Side-chain changes in a minibinder against an actinomycete potassium uptake protein

The binder covered a largely helical surface of a potassium uptake protein from Actinomycetes, where leucine, valine and tryptophan side chains lay among charged residues and adjoining loops. No measurements entered this work, and every structure and outcome was computed.

Target sequence: MRVVVAGAGNVGRSVARELLDNGHKVLLIEQLYRRYEPHTVPGADWLLADACELSAMEGAGIETADVLIAATGDDKSNLVVGLLAKSEFGVPRVVARINDIRNQWLFGQDWGIDVAVSTPGSLVAGIEGAIDVGHLVRLMTLRGAASS

Starting binder sequence, 93 residues: GLKERIKRVAKKFKGTEDMDLDELADRIMEEAKKVFEEFGLEEDEGFHALVSLLMEIKEVNPKMKHRKFLRLAYKVWKRFKRFMKAKREAAAQ

Predicted structure:
Amino acid sequence: MRVVVAGAGNVGRSVARELLDNGHKVLLIEQLYRRYEPHTVPGADWLLADACELSAMEGAGIETADVLIAATGDDKSNLVVGLLAKSEFGVPRVVARINDIRNQWLFGQDWGIDVAVSTPGSLVAGIEGAIDVGHLVRLMTLRGAASS
Amino acid sequence: GLKERIKRVAKKFKGTEDMDLDELADRIMEEAKKVFEEFGLEEDEGFHALVSLLMEIKEVNPKMKHRKFLRLAYKVWKRFKRFMKAKREAAAQ
């Protein structure tokens, strides 16, 4: 129901719009001032912050989220955001985008990320349905390289 | 090679599961910097090596609780980010 999306590039915004259309509450966190454009997703709350910073996530109230989606264009950041959300804030469901398939092995250990996928549709599907590992793995298997 | 070097470095951290996490992160990053320099690792390769090192350190510390390991990983990553930022800034000058 309450979803935090880290990264408000094209993927983050697309995911946020679909979540809002489905009746979820969304917070978008964006680090870059030039991408901080609340008018592009007016139904979401927006925060200008670095989601990899512990203090920023404390200030954003991340512990109240039902799901965190790490959807930045940087795989390193997505791994770190995900592990922070789980380990420090106890977010029950963490979904991460993989931008470069060569980085998939980084997400193959239990770093606190429940699902790692490479398409925006898979990120949304993982939240809307009853999430299980088998379903999201099948979705991830169908997708190749991704853009920001 | 790099994989064997990482395993050897990780063994230096056997029995550190009760160490202060900031002190442990400092020592891990100190050793990681030596590996980065020895193998000429750029940022992405350095990050991959750092993840591999952390996983090997967890392997030699089986009593370390999973949440503590993740907190350690975050602290090490913060040091890595700072190091790489400083390195980029030095190269630009």
């Amino acid at each position: 129901m309450r979803v935090v999306v880290a990264g408000a590039g094209n993927v983050g915004r697309s995911v946020a719009r679909e979540l809002l259309d489905n009746g979820h509450k969304v917070l978008l966190i964006e680090q870059l001032y030039r991408r901080y454009e609340p008018h592009t997703v007016p139904g979401a709350d927006w925060l200008l912050a670095d989601a990899c910073e512990l203090s920023a996530m404390e200030g954003a109230g991340i512990e109240t989220a039902d799901v965190l989606i790490a959807a930045t264009g940087d795989d390193k950041s997505n791994l770190v955001v995900g592990l922070l959300a789980k380990s420090e804030f106890g977010v029950p469901r963490v979904v991460a985008r993989i931008n470069d398939i060569r980085n998939q092995w980084l997400f193959g250990q239990d770093w606190g990320i429940d699902v790692a996928v490479s398409t925006p549709g898979s990120l949304v599907a993982g939240i809307e349905g009853a999430i299980d590992v088998g379903h999201l793995v099948r979705l991830m298997t169908l997708r190749g390289a991704a853009s920001s | 090679g790099l994989k064997e070097r990482i395993k050897r470095v990780a063994k230096k951290f056997k029995g550190t599961e009760d160490m202060d996490l900031d002190e442990l992160a400092d020592r891990i990053m100190e050793e990681a910097k030596k590996v980065f320099e020895e193998f000429g690792l750029e940022e992405d390769e350095g990050f991959h090596a750092l993840v591999s090192l952390l996983m090997e350190i967890k392997e030699v510390n089986p009593k370390m609780k999973h949440r503590k390991f993740l907190r350690l990983a975050y602290k090490v990553w913060k040091r890595f980010k700072r190091f790489m930022k400083a390195k980029r800034e030095a190269a630009a000058q």

The binder met the target with its third helix, near target K76, W105 and L106, and its fourth, near target E53, V80 and E88. Both helices touched target W111. Each variant was built from, and compared with, the best design up to that point, called the parent sequence. All changes were made in the binder.

In the G40E/H48K/W77L variant, the binder's predicted hold on the target was stronger. H48 had hydrogen-bonded to target N103 and rested on W105 and L106, whereas K48 kept only W105. W77 had lain against target C52 and V80, while the smaller L77 merely grazed L79, V80 and L83. Position 40 made no lasting contact. Binder R82 gained a salt bridge to target E53, so the smaller side chain may have let the fourth helix settle differently. All three changes were carried forward.

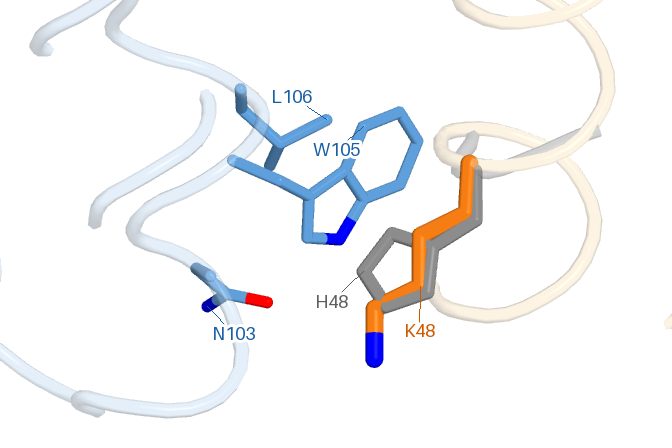
H48K beside target N103, W105 and L106, with the old side chain gray, the new one orange and target residues blue. The close-ups each come from a single predicted structure, whose polar contacts are dashed; the text goes by what most predictions agree on, which may be fewer bonds.

The computed verdict on D44L/R67L/F69L was much worsened binding, and the complex could not be modelled with confidence. In the parent, D44 formed a salt bridge with target K76, R67 hydrogen-bonded to the backbone of target S87, and F69 lay against target W111. Leucine offers neither a charge, a side-chain hydrogen bond nor an aromatic face, so any of these losses could have mattered.

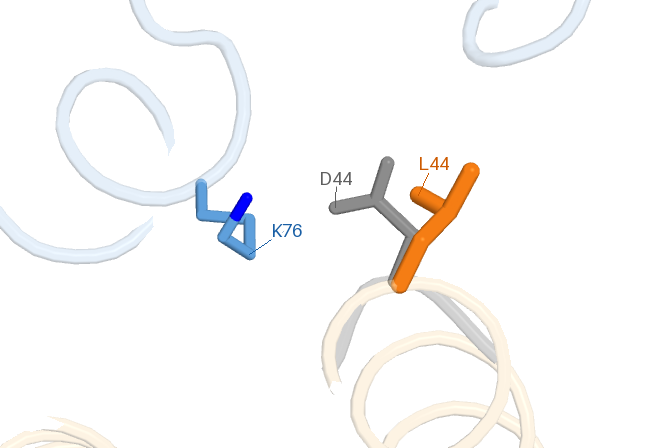
D44L near target K76, with the variant overlaid on the parent pose.

The E31Q/K81L variant was expected to bind more tightly than the parent sequence. K81 had touched target C52, whereas L81 settled against target K76 and V80, and binder K48 gained a hydrogen bond to target N103. Position 31 lay away from the interface. Leucine plausibly suited the nonpolar surface offered by the valine and the lysine's hydrocarbon stem, although its effect was not isolated. Both changes were kept.

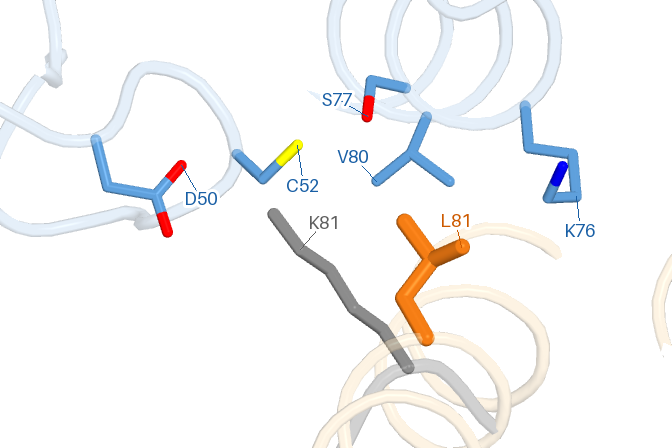
K81L among target D50, C52, K76, S77 and V80.

With L70A/A73G, the modelled hold on the target was far weaker. Binder L70 and A73 had both pressed against target L83 and W111, but their smaller replacements only brushed the surface. Binder Y74 also lost its hydrogen bond to the backbone of target C52. Removing these carbons probably left the hydrophobic center underfilled, and glycine may have loosened the helix.

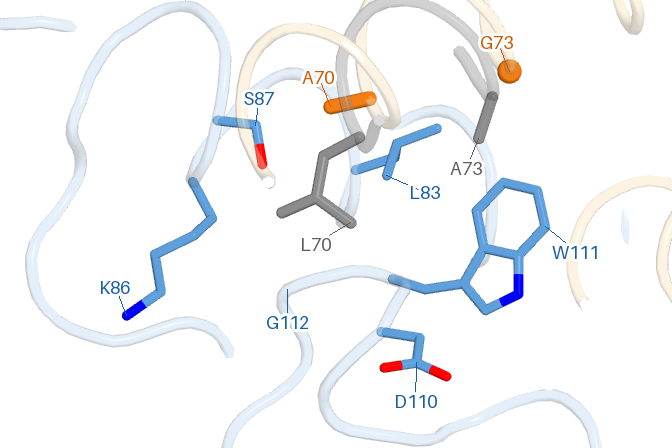
L70A/A73G facing target L83, S87 and W111.

For K48R/R71M, the prediction was worsened binding. R48 retained the lysine's contacts with target N103 and W105 but brought its positive charge close to target R102. M71 still touched target S87, yet could not form the salt bridge that R71 had made with E88. Added repulsion at one site and lost attraction at the other offered a likely explanation.

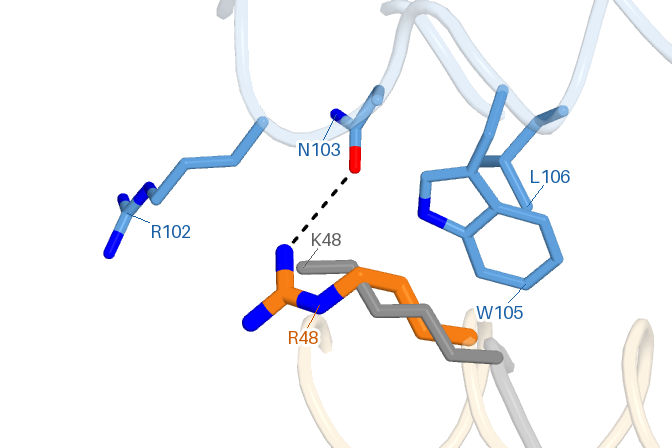
K48R beside target R102, N103, W105 and L106.

The K11E/K33E/K78S variant was predicted to bind more tightly than its parent. Positions 11 and 33 had no stable contact with the target. K78 had formed a salt bridge with target E53, while S78 scarcely reached V80. Nearby, binder Y74 picked up packing and a backbone hydrogen bond with target L54, and binder F47 shifted from target L106 to V80. A closer fit or the binder's reduced positive charge may have outweighed the lost bridge. This variant became the parent sequence.

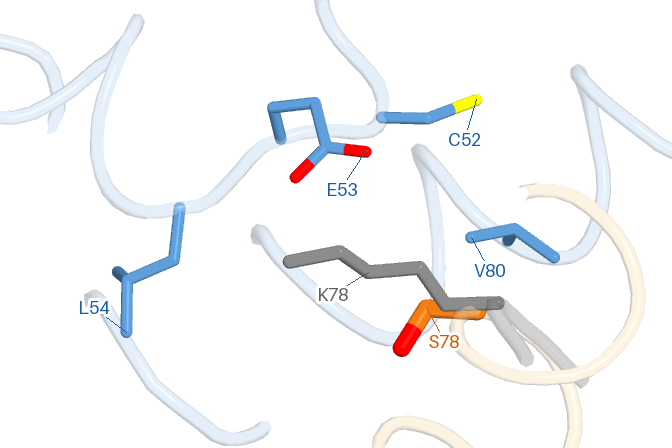
K78S near target C52, E53, L54 and V80.

In the H66R/K68R/S78I variant, the computed hold was much weaker, and the binder adopted a different pose. H66 had rested on target D110, but neither R66 nor I78 kept a steady contact. Position 68, previously uninvolved, now touched target L54 and formed salt bridges with E58 and E88. These new pairings evidently did not make up for leaving the original arrangement.

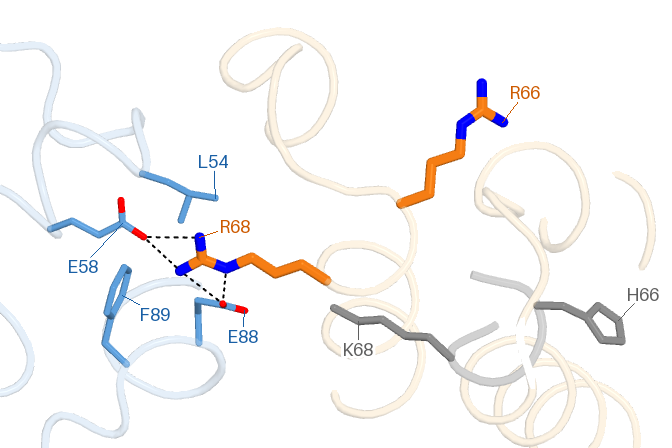
K68R/H66R with target L54, E58, E88 and F89, the parent binder overlaid on the new pose.

The predicted verdict on K48D/H66Y/M84W was roughly steady binding. D48 stayed on target W105 but lost the hydrogen bond to N103. Y66 kept the histidine's contact with target D110 and added hydrogen bonds to that residue and the G112 backbone. Position 84 remained clear of the target. Gains and losses may have cancelled, or these positions may simply have been tolerant. The parent was retained.

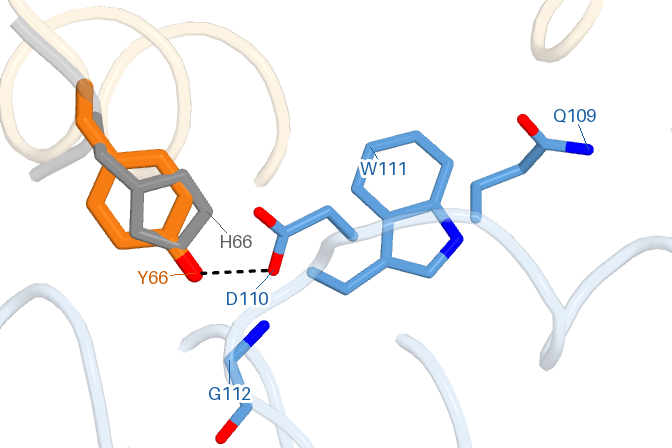
H66Y beside target Q109, D110, W111 and G112.

The L70I/Y74I variant was expected to bind less tightly than the parent sequence. I70 kept target W111 but lost L83. Y74 had hydrogen-bonded to the backbone of target C52 and L54 while lying against L54, V80 and L84. I74, shorter and without a hydroxyl, instead met L83, L84 and E88. Binder V51 and M55 also lost contact with target W111, suggesting that the disturbance spread across both helices.

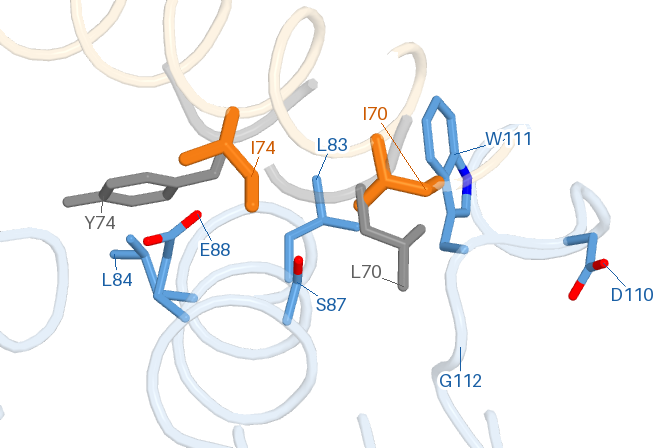
Y74I/L70I facing target L83, L84, E88 and W111.

With F69I/K85Y, the predicted hold was far weaker, and no reliable pose emerged. F69 had lain against target W111, whereas K85 had only skimmed target D50. Loss of the aromatic ring was the likelier cause, consistent with the earlier variant containing F69L, but neither replacement of F69 was tested alone.

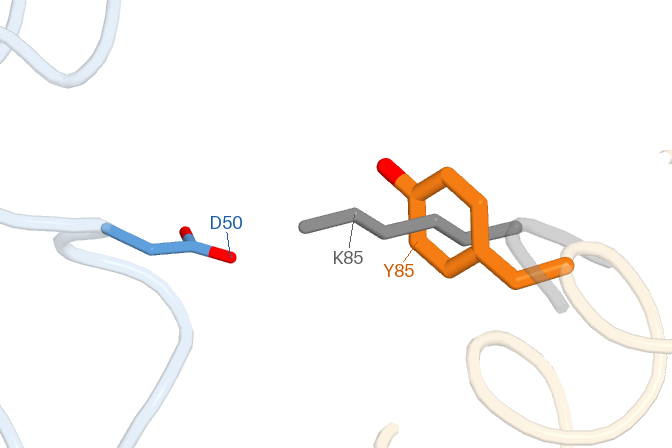
K85Y near target D50, with the variant overlaid on the parent pose.

For F47Q/L54Y/L70V, computed binding worsened sharply, leaving the binder's placement uncertain. In the parent, F47 covered target K76, L79 and V80, binder L54 touched target W111, and L70 bridged target L83 and W111. A polar glutamine, a bulkier tyrosine and a shorter valine could each have spoiled this close nonpolar fit.

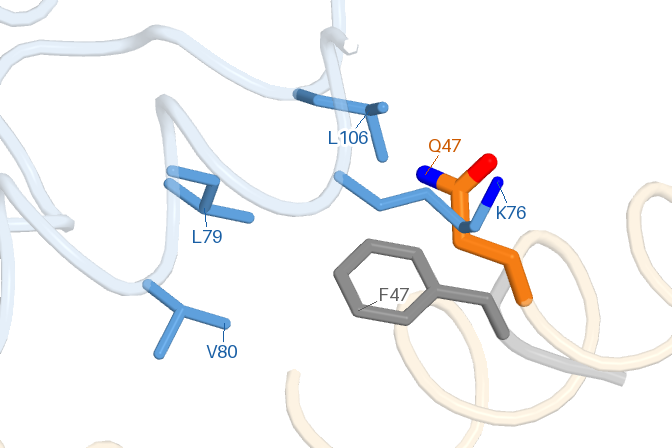
F47Q near target K76, L79, V80 and L106, with the variant overlaid on the parent pose.

The V51I/L54I/Y74L variant was predicted to bind far less tightly than its parent. I51 preserved the valine's contacts with target W105, L106 and W111, but binder I54 no longer reached W111. Like isoleucine before it, L74 lay against target L83, L84 and E88 and could not supply the tyrosine's backbone hydrogen bonds. Hydrophobic character alone therefore appeared insufficient at positions 54 and 74.

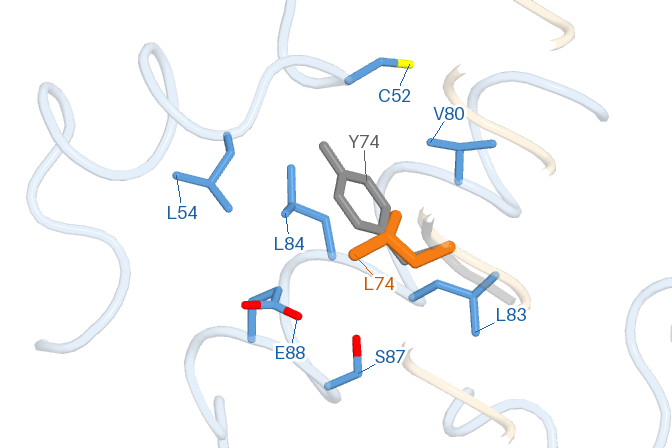
Y74L among target C52, L54, V80, L83, L84 and E88.

In the R71N/Y74W/R82A variant, the modelled hold was much weaker. N71 replaced the salt bridge to target E88 with a hydrogen bond, and A82 gave up the bridge to target E53. W74 covered target L54, V80, L83 and L84 but lacked the tyrosine's hydrogen bonds to the backbone. Broad aromatic contact apparently could not offset the combined polar losses.

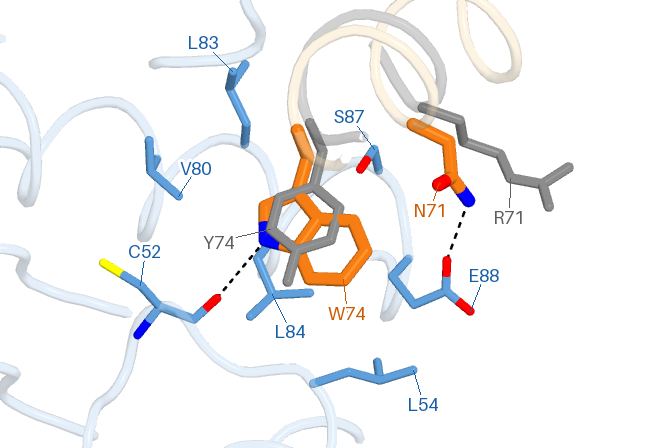
Y74W/R71N with target C52, L54, V80, L84, S87 and E88.

The computed verdict on F47M/Y74S/L77I was greatly worsened binding, with no dependable model of the complex. The changes removed the F47 ring from target L79 and V80 and the Y74 ring from target L54, V80 and L84, while L77 had made only glancing contact. Serine retained a hydroxyl but was probably too short to reach the backbone that tyrosine had engaged.

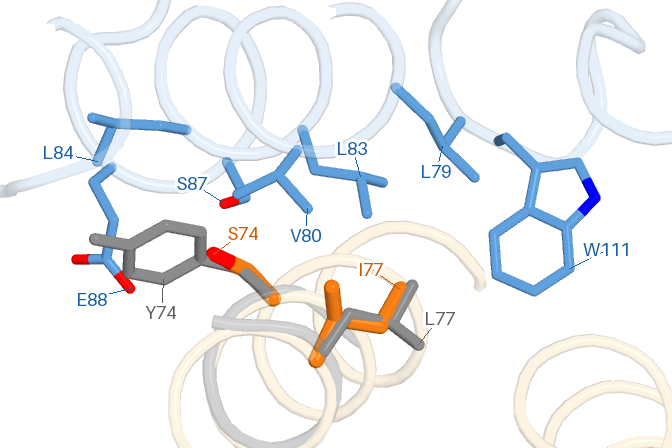
Y74S/L77I near target L79, V80, L83 and L84, with the variant overlaid on the parent pose.

The R5L/H66F/F83V variant was expected to bind about as well as the parent sequence. F66 rested on target D110, as histidine had, and also touched G112. Binder positions 5 and 83 stayed out of the interface. Together with the tyrosine variant, this suggested that position 66 accepted several aromatic rings without clear benefit. The changes were not kept.

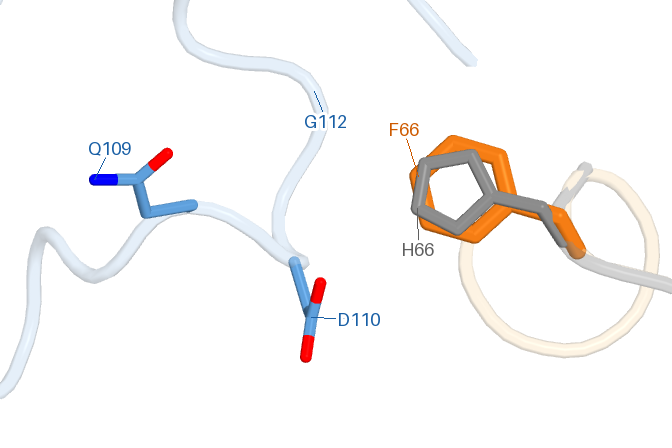
H66F beside target Q109, D110 and G112.

The best design overall was the K11E/K33E/K78S variant, which combined K11E/E31Q/K33E/G40E/H48K/W77L/K78S/K81L relative to the start. It was predicted to bind far better than the starting design, and its interface was modelled with confidence.

Final binder sequence: GLKERIKRVAEKFKGTEDMDLDELADRIMEQAEKVFEEFELEEDEGFKALVSLLMEIKEVNPKMKHRKFLRLAYKVLSRFLRFMKAKREAAAQ

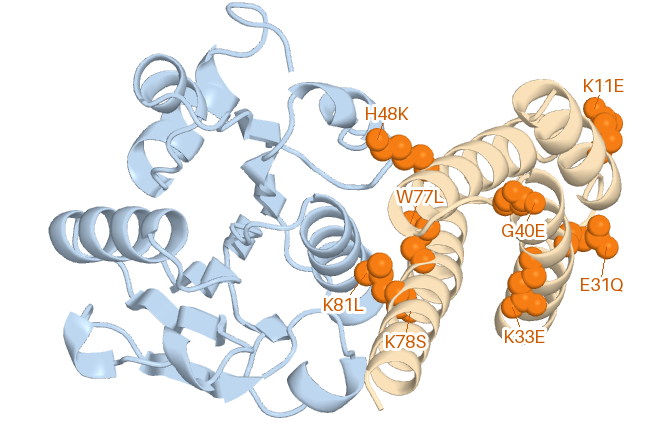
The whole final complex, with the target pale blue, the binder pale orange and side chains that differ from the start shown as orange spheres.

The predictions favored a well-filled hydrophobic center, with binder V51, L54, M55, F69, L70 and A73 around target W111, and F47 over target L79 and V80. They favored tyrosine at binder position 74, whose ring covered nonpolar residues while its hydroxyl could reach the backbone of target C52 and L54. Leucines at binder positions 77 and 81 and serine at 78 accompanied predicted gains. Around this center, the preferred design paired binder E43 and D44 with target K76, R71 with target E88, and R82 with target E53, while R67 hydrogen-bonded to the target S87 backbone. Positions 48 and 66 appeared more tolerant, although arginine at either occurred only in poorer variants. Because changes always came in groups, these individual roles remained inferences. On that basis, the predictions argued against shrinking or reshaping the central side chains, replacing F47, F69 or Y74, and removing the charged partners of target K76 and E88.